Substitutions in a nanobody against bacterial ribosomal protein bL21

Target, large ribosomal subunit protein bL21: MFAVIETGGKQVRVHVGDVVKLDTLPGDVGGEIVFDRVLMLGGSEGDAGDDTRVGSPTVDAATVRGSIVEHGRHKKIHIYTYKPRQNSNRKRAGHRQNYTAVKIESIDG

Starting nanobody (VHH): QVQLVESGGGPVEAGGSLRLSCAASGRNFSDLNLAWFRQAPGKEREFLSVLVVYYAMYSIADSVKGRFTMSRDPAKITVYLQMNGLKPEDTAVYYCAARSYYYGPHYSNPATYDDWGQGTQVTVSS

Computed backbone of the complex, before any changes:
């Protein structure tokens, strides 16, 4: 029922129907995304048995499909205090807080 | 700099299938985008698909979704384009291209690609 995928040097745990915010990814909104590095599958509901599959390093033939629902920016960090600083904090606030929101459509494996 | 060699093109009847290969060589590039484009005579290069190696992620153009599938050999920097249900309008020179993922999300723009193969001709007869 869940997968752990490796993307961008990070491990992300996902379920079908999740909308996850990831580092900015290429693609248009509505575009199909296929992740082919699935590290783990597991979490069948209602069964107390362990049906977890752990890859070596990936689970063979497993894929996770999603669709891009949004490219956005995280909320801007408040840059100013009561005393304005002379350094370049504004560069950081506008620079690197982008994300891509992906809806997980299927986990196959 | 990445050297790219396409193969697998040729003539095929409508409704048929082909699998194209693109062998990449040079340095090991975990930060590459590897893409397939095509160009029909008198038309601009059309984006088909990309592998973003850093994210282990594929994206496929809507115009060929359901018919074309991109994949890779995990042991090599070799990517494939499986083309099913081919139509005469799929006739084109098919190109493999490479770019750094640092160029951001506009991977469908051919002007952002630094390295190109020589192309392989696909001809679909009616």
């Amino acid at each position: 029922m869940f997968a752990v995928i490796e993307t961008g040097g990070k491990q992300v745990r996902v379920h079908v129907g999740d909308v996850v915010k990831l580092d900015t990814l290429p693609g248009d909104v509505g575009g199909e995304i296929v992740f082919d590095r699935v590290l783990m599958l597991g979490g069948s509901e209602g069964d107390a048995g362990d049906d977890t599959r752990v890859g070596s390093p990936t689970v063979d033939a497993a894929t996770v499909r999603g669709s891009i629902v949004e490219h956005g920016r995280h909320k801007k960090i408040h840059i100013y205090t009561y005393k304005p600083r002379q350094n370049s904090n504004r560069k950081r606030a506008g620079h690197r807080q982008n994300y891509t929101a992906v809806k997980i459509e299927s986990i196959d494996g | 700099q990445v050297q790219l060699v396409e193969s697998g093109g040729g003539p095929v009847e409508a409704g048929g299938s082909l699998r194209l290969s693109c062998a990449a060589s040079g340095r090991n590039f975990s930060d590459l985008n590897l893409a397939w484009f095509r160009q029909a005579p008198g038309k601009e290069r059309e984006f088909l698909s990309v592998l973003v190696v850093y994210y282990a992620m594929y994206s496929i153009a809507d115009s060929v979704k359901g018919r074309f599938t991109m994949s890779r050999d995990p042991a090599k920097i070799t990517v494939y384009l499986q083309m099913n249900g081919l139509k005469p309008e799929d006739t084109a020179v098919y190109y493999c291209a490479a770019r750094s993922y640092y160029y951001g999300p506009h991977y469908s723009n051919p002007a952002t690609y630094d390295d190109w193969g020589q192309g392989t001709q696909v001809t679909v007869s009616s």

Numbering runs sequentially along each chain rather than by an antibody scheme, and residues belong to the nanobody unless marked as the target's. All structures and binding outcomes were computational estimates, and none was measured.

The site comprised the target strand E32 to F35, the adjoining D36 and R37, and the target loops around G8 and P26. CDR2 made backbone hydrogen bonds from Y54 to target G8, Y55 to target T7, A56 to target D36 and Y58 to target V34. M57 lay against a hydrophobic patch of target L25, P26, I33 and F35. V52 touched target P26, and Y107 in CDR3 met target P26 and G27. From the framework, K65 rested against target E32 and R72 formed a salt bridge with target D36. Each trial started from the best design so far, called the parent.

Trial 1 combined Y54Q and A56E in CDR2. Predicted affinity decreased sharply, and the starting design remained the parent. Y54 had lain against target G8 and A56 against target R37, but the variant could not be placed reliably. Although glutamate might pair with that arginine, it could also be repelled by target D36 or simply be too large.

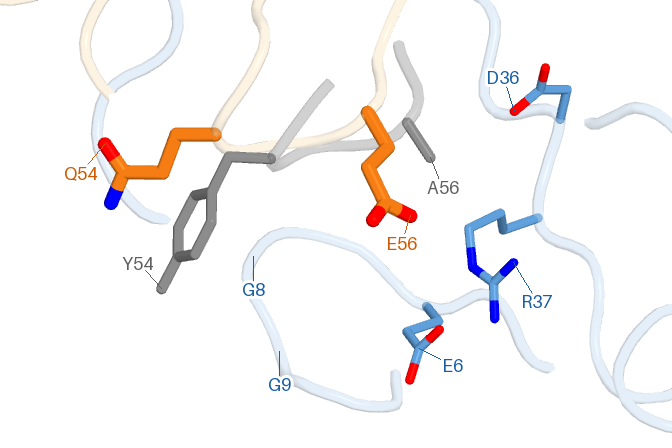
A56E and Y54Q near target G8, D36 and R37, with old side chains in gray, new ones in orange and target residues in blue. The close-ups each come from a single predicted structure, whose polar contacts are dashed; a bond that most other predictions lack is treated as absent in the text.

Trial 2 made the single substitution Y55L, and the variant was more likely to bind, by the model. The tyrosine had spread across target T7, G8, D23 and L25. Leucine kept the backbone bond to target T7 and confined its packing to target L25, while V52 lost contact with target P26. A compact aliphatic side chain may have suited the neighbouring leucine better than a broad ring did. This design became the parent.

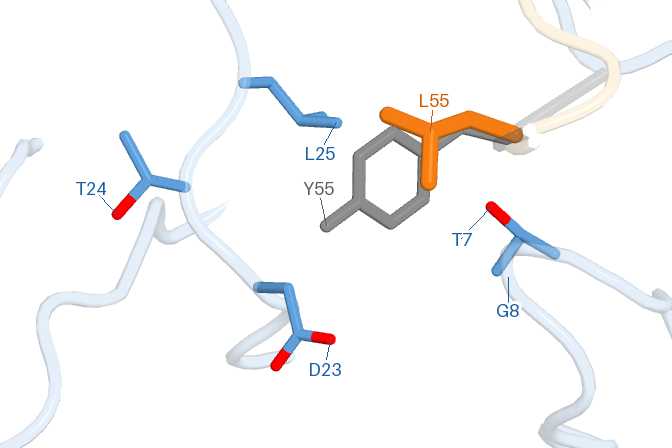
Y55L beside target T7, G8, D23 and L25.

Trial 3 introduced Y54W, L55I and Y107F. The predicted effect was strongly negative, and none was kept. No dependable binding mode emerged to compare with the parent's. Phenylalanine could not make Y107's hydroxyl bond to the target P26 backbone, and the larger ring at 54 or beta branch at 55 might have disturbed bonding to target T7 and G8.

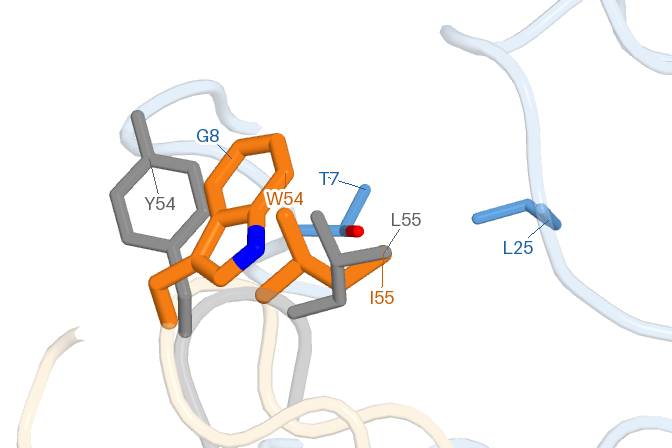
L55I and Y54W with target T7, G8 and L25.

Trial 4, with L55H, S59T and Y107S, was expected to hurt binding, so the parent stood. Histidine added a hydrogen bond to target T7 and contact with target D23, while threonine, like serine, only grazed the target. S107 gave up the tyrosine's hold on target P26, and Y58 lost its contacts with target D36. R72 also came close to the similarly charged target R37. These costs plausibly outweighed the additions.

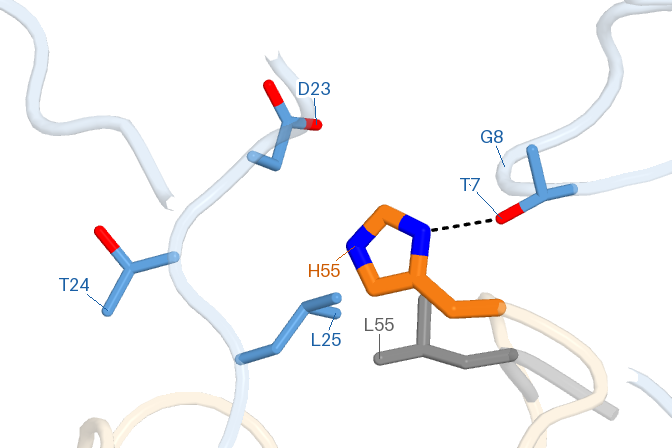
L55H with target T7, D23 and L25.

Trial 5 tested L55F, Y58W and Y107S, which lowered predicted affinity and were dropped. F55 reached target G8 and D23 as well as L25. W58 retained backbone pairing and packing with target V34 but lost the tyrosine's hydrogen bond and packing with target D36. Target P26 regained V52 but lost P105 and most contact with residue 107. Extra aromatic bulk apparently did not make up for the losses.

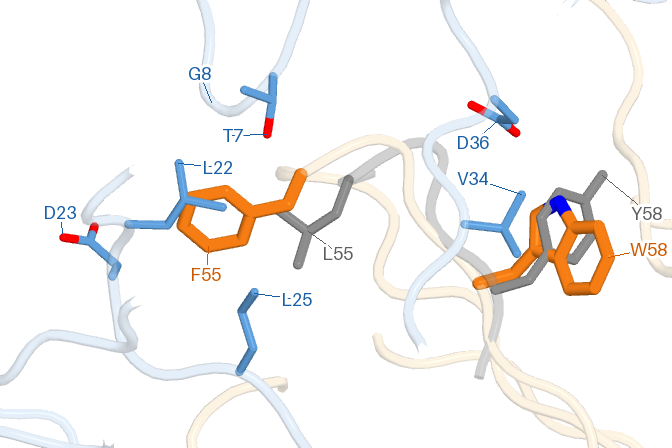
L55F and Y58W among target G8, D23, L25, V34 and D36.

Trial 6 brought together Y54K, M57I and the CDR3 substitution S100D. By the model, this variant was less likely to bind, and the parent was retained. K54 lost the tyrosine's hydrogen bonds to target G8. I57 stayed against target L25, I33 and F35, but neither it nor P105 still packed against target P26, and R72 approached target R37. Residue 100 had no lasting target contact as serine or aspartate. This trial alone could not apportion the effect.

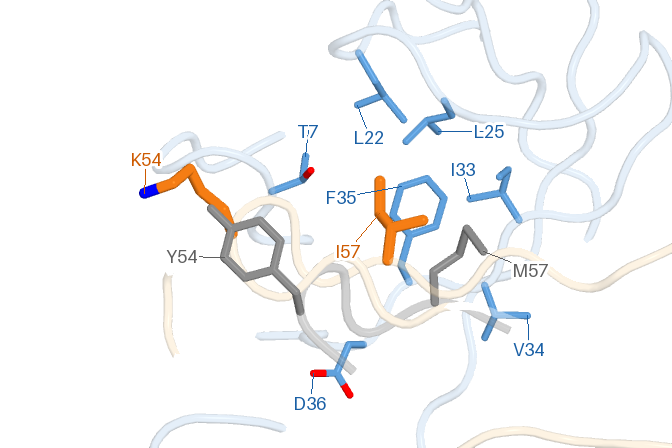
M57I and Y54K with target T7, L25, I33 and F35.

Trial 7 changed only M57F, and predicted affinity fell steeply. Methionine had fitted among target L25, P26, I33 and F35, whereas the phenylalanine variant had no well-defined position on the target. Hydrophobicity alone seemed insufficient, perhaps because a rigid ring could not fit where a flexible chain had. The parent kept M57.

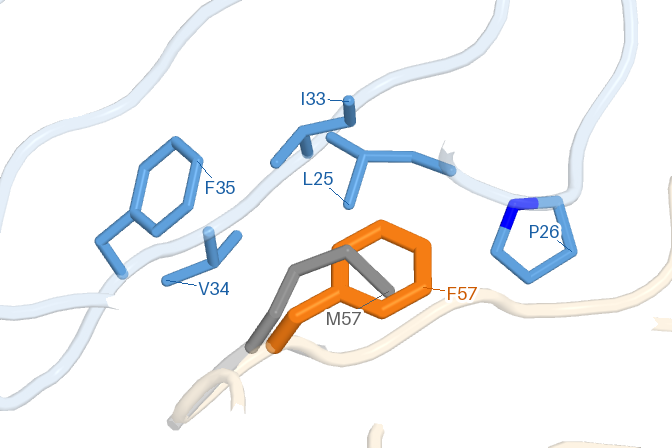
M57F at target L25, P26, I33 and F35.

Trial 8 was Y58D alone. It was expected to hurt greatly and was discarded. Tyrosine had covered target V34 and D36 and hydrogen-bonded to the latter. The variant's placement was uncertain, but aspartate would remove that ring and put a negative charge beside target D36, either of which could explain the result.

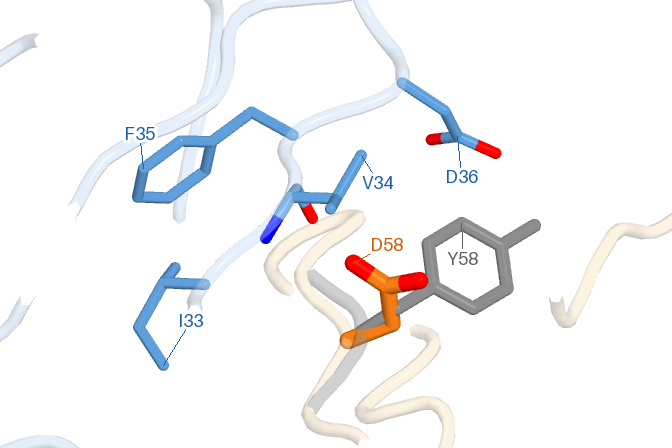
Y58D, with the variant laid onto the parent's pose, beside target V34 and D36.

Trial 9 paired A56M in CDR2 with P105L in CDR3. The model made binding far less likely, leaving the parent unchanged. A56 had sat against target R37 and P105 against target P26, and no trustworthy complex was obtained after the change. As in trial 1, a longer residue at 56 may have crowded the backbone bond to target D36, though neither trial isolated that position.

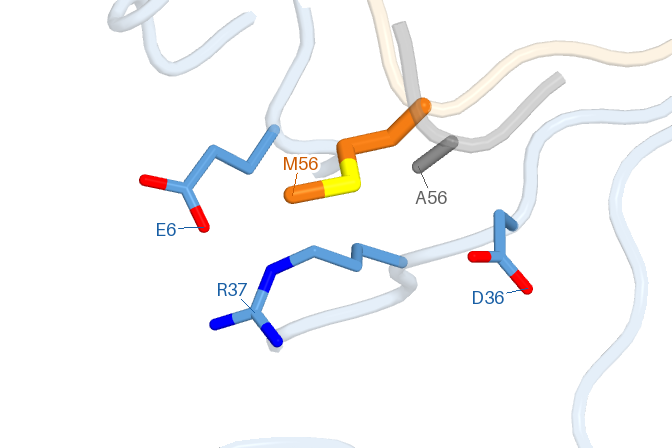
A56M near target E6, D36 and R37.

Trial 10 applied Y54N, S59M and Y107G, with a negative predicted effect. The nanobody shifted, and M59 reached target P26, G27, I33 and I68, where serine had made little contact. N54 kept the backbone pairing with target G8, and G107 bonded through its backbone to target P26. Losing both aromatic rings, or the shift itself, may have cost more than the new packing supplied. The set was not carried forward.

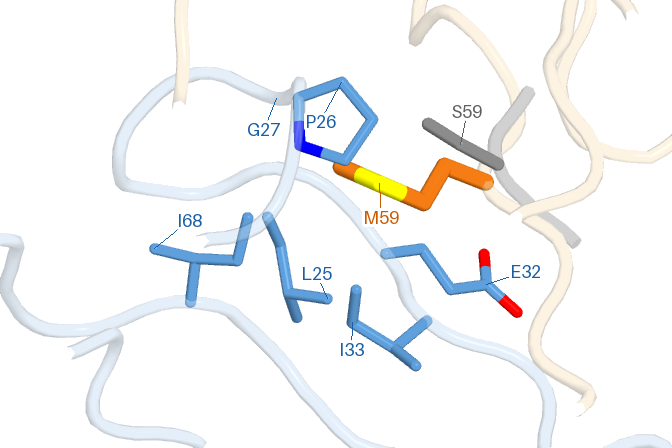
S59M among target P26, G27, I33 and I68.

Trial 11 made Y54K and M57I, and predicted affinity increased. K54 only brushed target G8, giving up the tyrosine's bonds, while I57 packed against target P26, I33 and F35. Target P26 lost P105 but gained V50, V52 and a hydrogen bond from S59 to its backbone, suggesting a snugger fit around the proline. The pair entered the parent together. The only difference from trial 6 was S100D, which was therefore unfavourable in that background despite having no steady target contact.

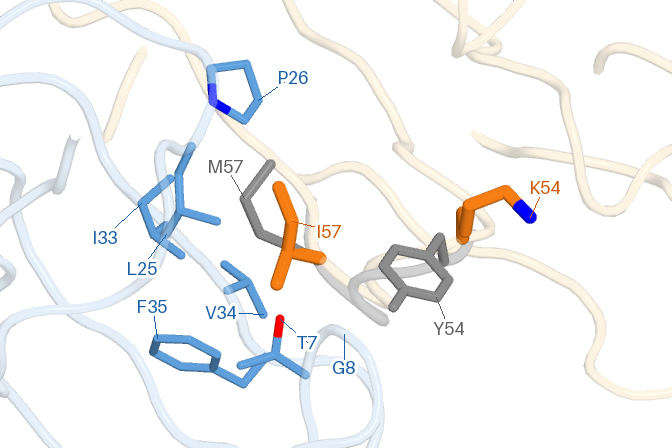
M57I and Y54K with target G8, P26, I33 and F35.

Trial 12 replaced consecutive residues with K54D, L55D and A56P. Predicted affinity dropped greatly, and the parent stayed. L55 and A56 had bonded through their backbones to target T7 and D36, respectively, but the variant could not be docked with confidence. Proline lacks an amide hydrogen and constrains the backbone, so it may have broken this pairing. The aspartates also brought negative charge toward a surface bearing several acidic residues.

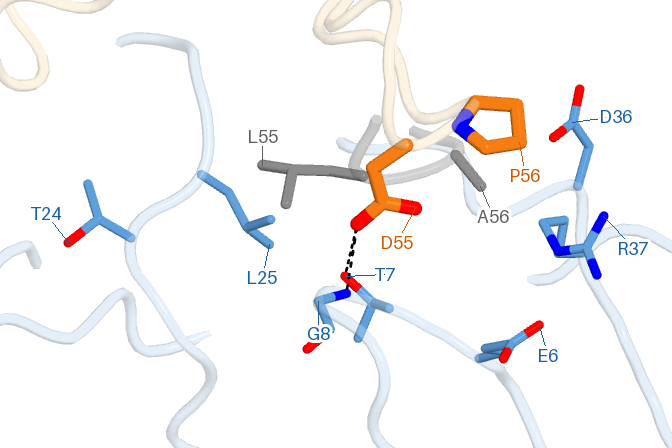
A56P and L55D near target E6, T7, L25, D36 and R37.

Trial 13 comprised L55K, I57L and Y58G, a set expected to hurt severely and not retained. The new contacts could not be established. Glycine removed the ring that had covered target V34 and D36, echoing trial 8. A charge at 55, or altered branching against target I33 and F35, could also have contributed.

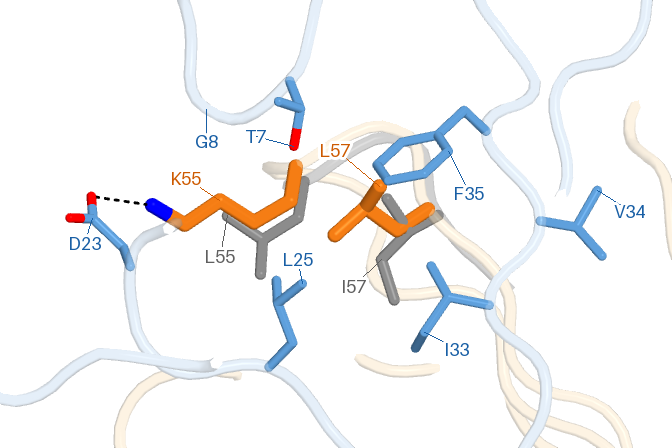
I57L and L55K with target T7, L25, I33 and F35.

Trial 14 placed S100D, H106D and N109P in CDR3. The predicted effect was positive, and all three passed into the parent. None of these positions touched the target consistently before or after, so contacts did not explain the gain. A change in loop shape or overall charge was possible. Given trial 6, S100D either behaved differently here or was outweighed by its companions.

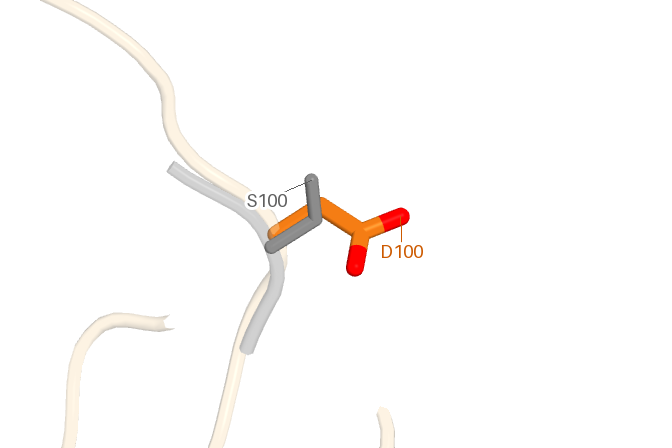
S100D, with no target residue close enough to be drawn.

Trial 15 joined Y58F with S59T and was much less likely to bind, by the model. F58 preserved the backbone pairing with target V34 and the packing against target V34 and D36. T59 gained contact with target I33 but lost serine's hydrogen bond to the target P26 backbone. I57 also parted from target P26, and framework D62 from target G30. Threonine's extra methyl group may have unsettled the fit. Neither substitution was kept.

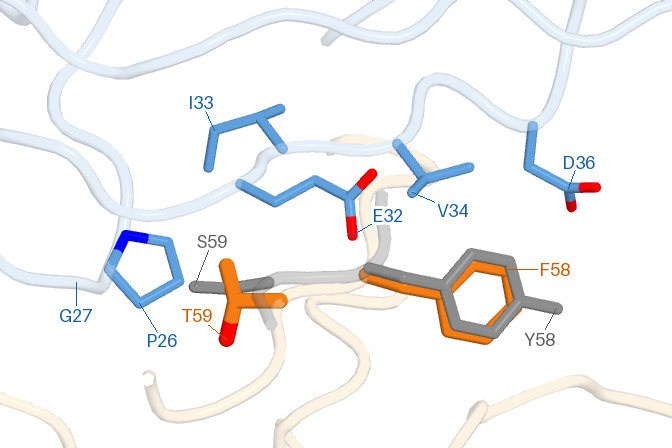
Y58F and S59T beside target P26, I33, V34 and D36.

Trial 16 combined Y58F with Y107H, leaving predicted affinity about the same and the parent in place. F58 still lay over target V34 and D36, and histidine met target P26 as tyrosine had. Neither tyrosine hydroxyl seemed essential in this background. The result pointed toward S59T as the liability in trial 15, although compensation by Y107H could not be excluded.

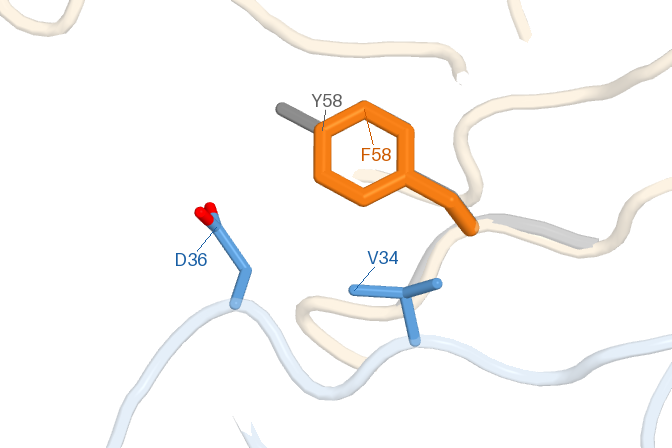
Y58F against target V34 and D36.

Trial 17 examined S59N alone. It produced a large decrease in predicted affinity and was rejected. Asparagine touched target P26 and I33 but hydrogen-bonded to the backbone of target E32 instead of P26, and D62 again lost target G30. Together with the threonine and methionine variants, this suggested that extra bulk at 59 was poorly accommodated even when it added contacts.

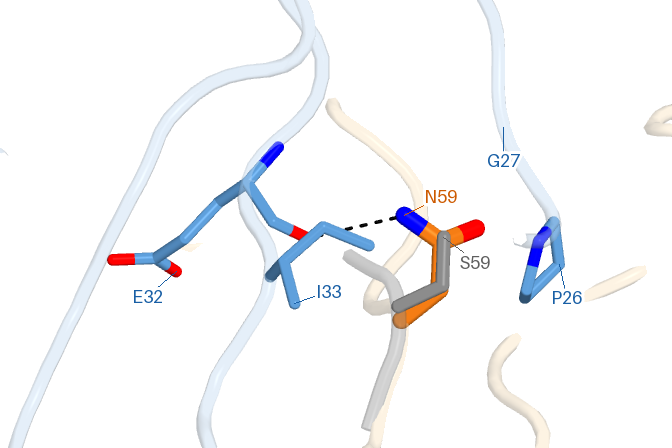
S59N with target P26, G27, E32 and I33.

The best design overall was the one from trial 14: QVQLVESGGGPVEAGGSLRLSCAASGRNFSDLNLAWFRQAPGKEREFLSVLVVKLAIYSIADSVKGRFTMSRDPAKITVYLQMNGLKPEDTAVYYCAARDYYYGPDYSPPATYDDWGQGTQVTVSS

It carried Y54K, Y55L, M57I, S100D, H106D and N109P. By the model, it was far more likely to bind than the starting design, and its interface was predicted with confidence.

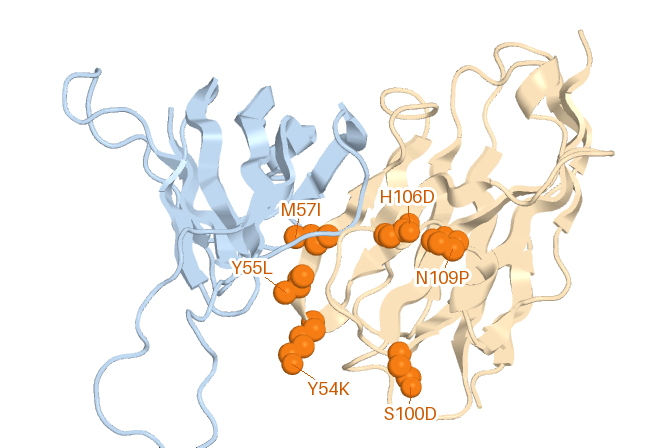
The whole final complex, with the target in pale blue, the nanobody in pale orange and side chains that differ from the start as orange spheres.

The predictions favored a binder whose backbone paired with the target, with L55, A56, Y58 and I60 bonding to target T7, D36, V34 and E32, respectively. Along this stretch they favored leucine at 55, a small alanine at 56, a nonaromatic hydrophobic residue at 57 against target I33 and F35, and tyrosine or phenylalanine at 58. Serine was preferred at 59, where it bonded to the backbone of target P26. That proline was also surrounded by V50, V52, I57 and a ring at 107. Around this core, R72 paired with target D36, D62 and K65 met target G30, and P105 reached target T24, G27 and H71. Tyrosine at 54 was dispensable alongside M57I, and CDR3 residues outside the contact surface also influenced predicted affinity.

The clearest things to avoid, each from a single substitution, were phenylalanine at 57, aspartate at 58 and asparagine at 59. Long side chains or proline at 56, charges at 55, threonine or methionine at 59 and removal of the ring at 107 were also disfavored, though only in combinations. Overall, the predictions favored side chains that preserved the backbone pairing and the fit around target P26 over larger ones that merely touched more of the target.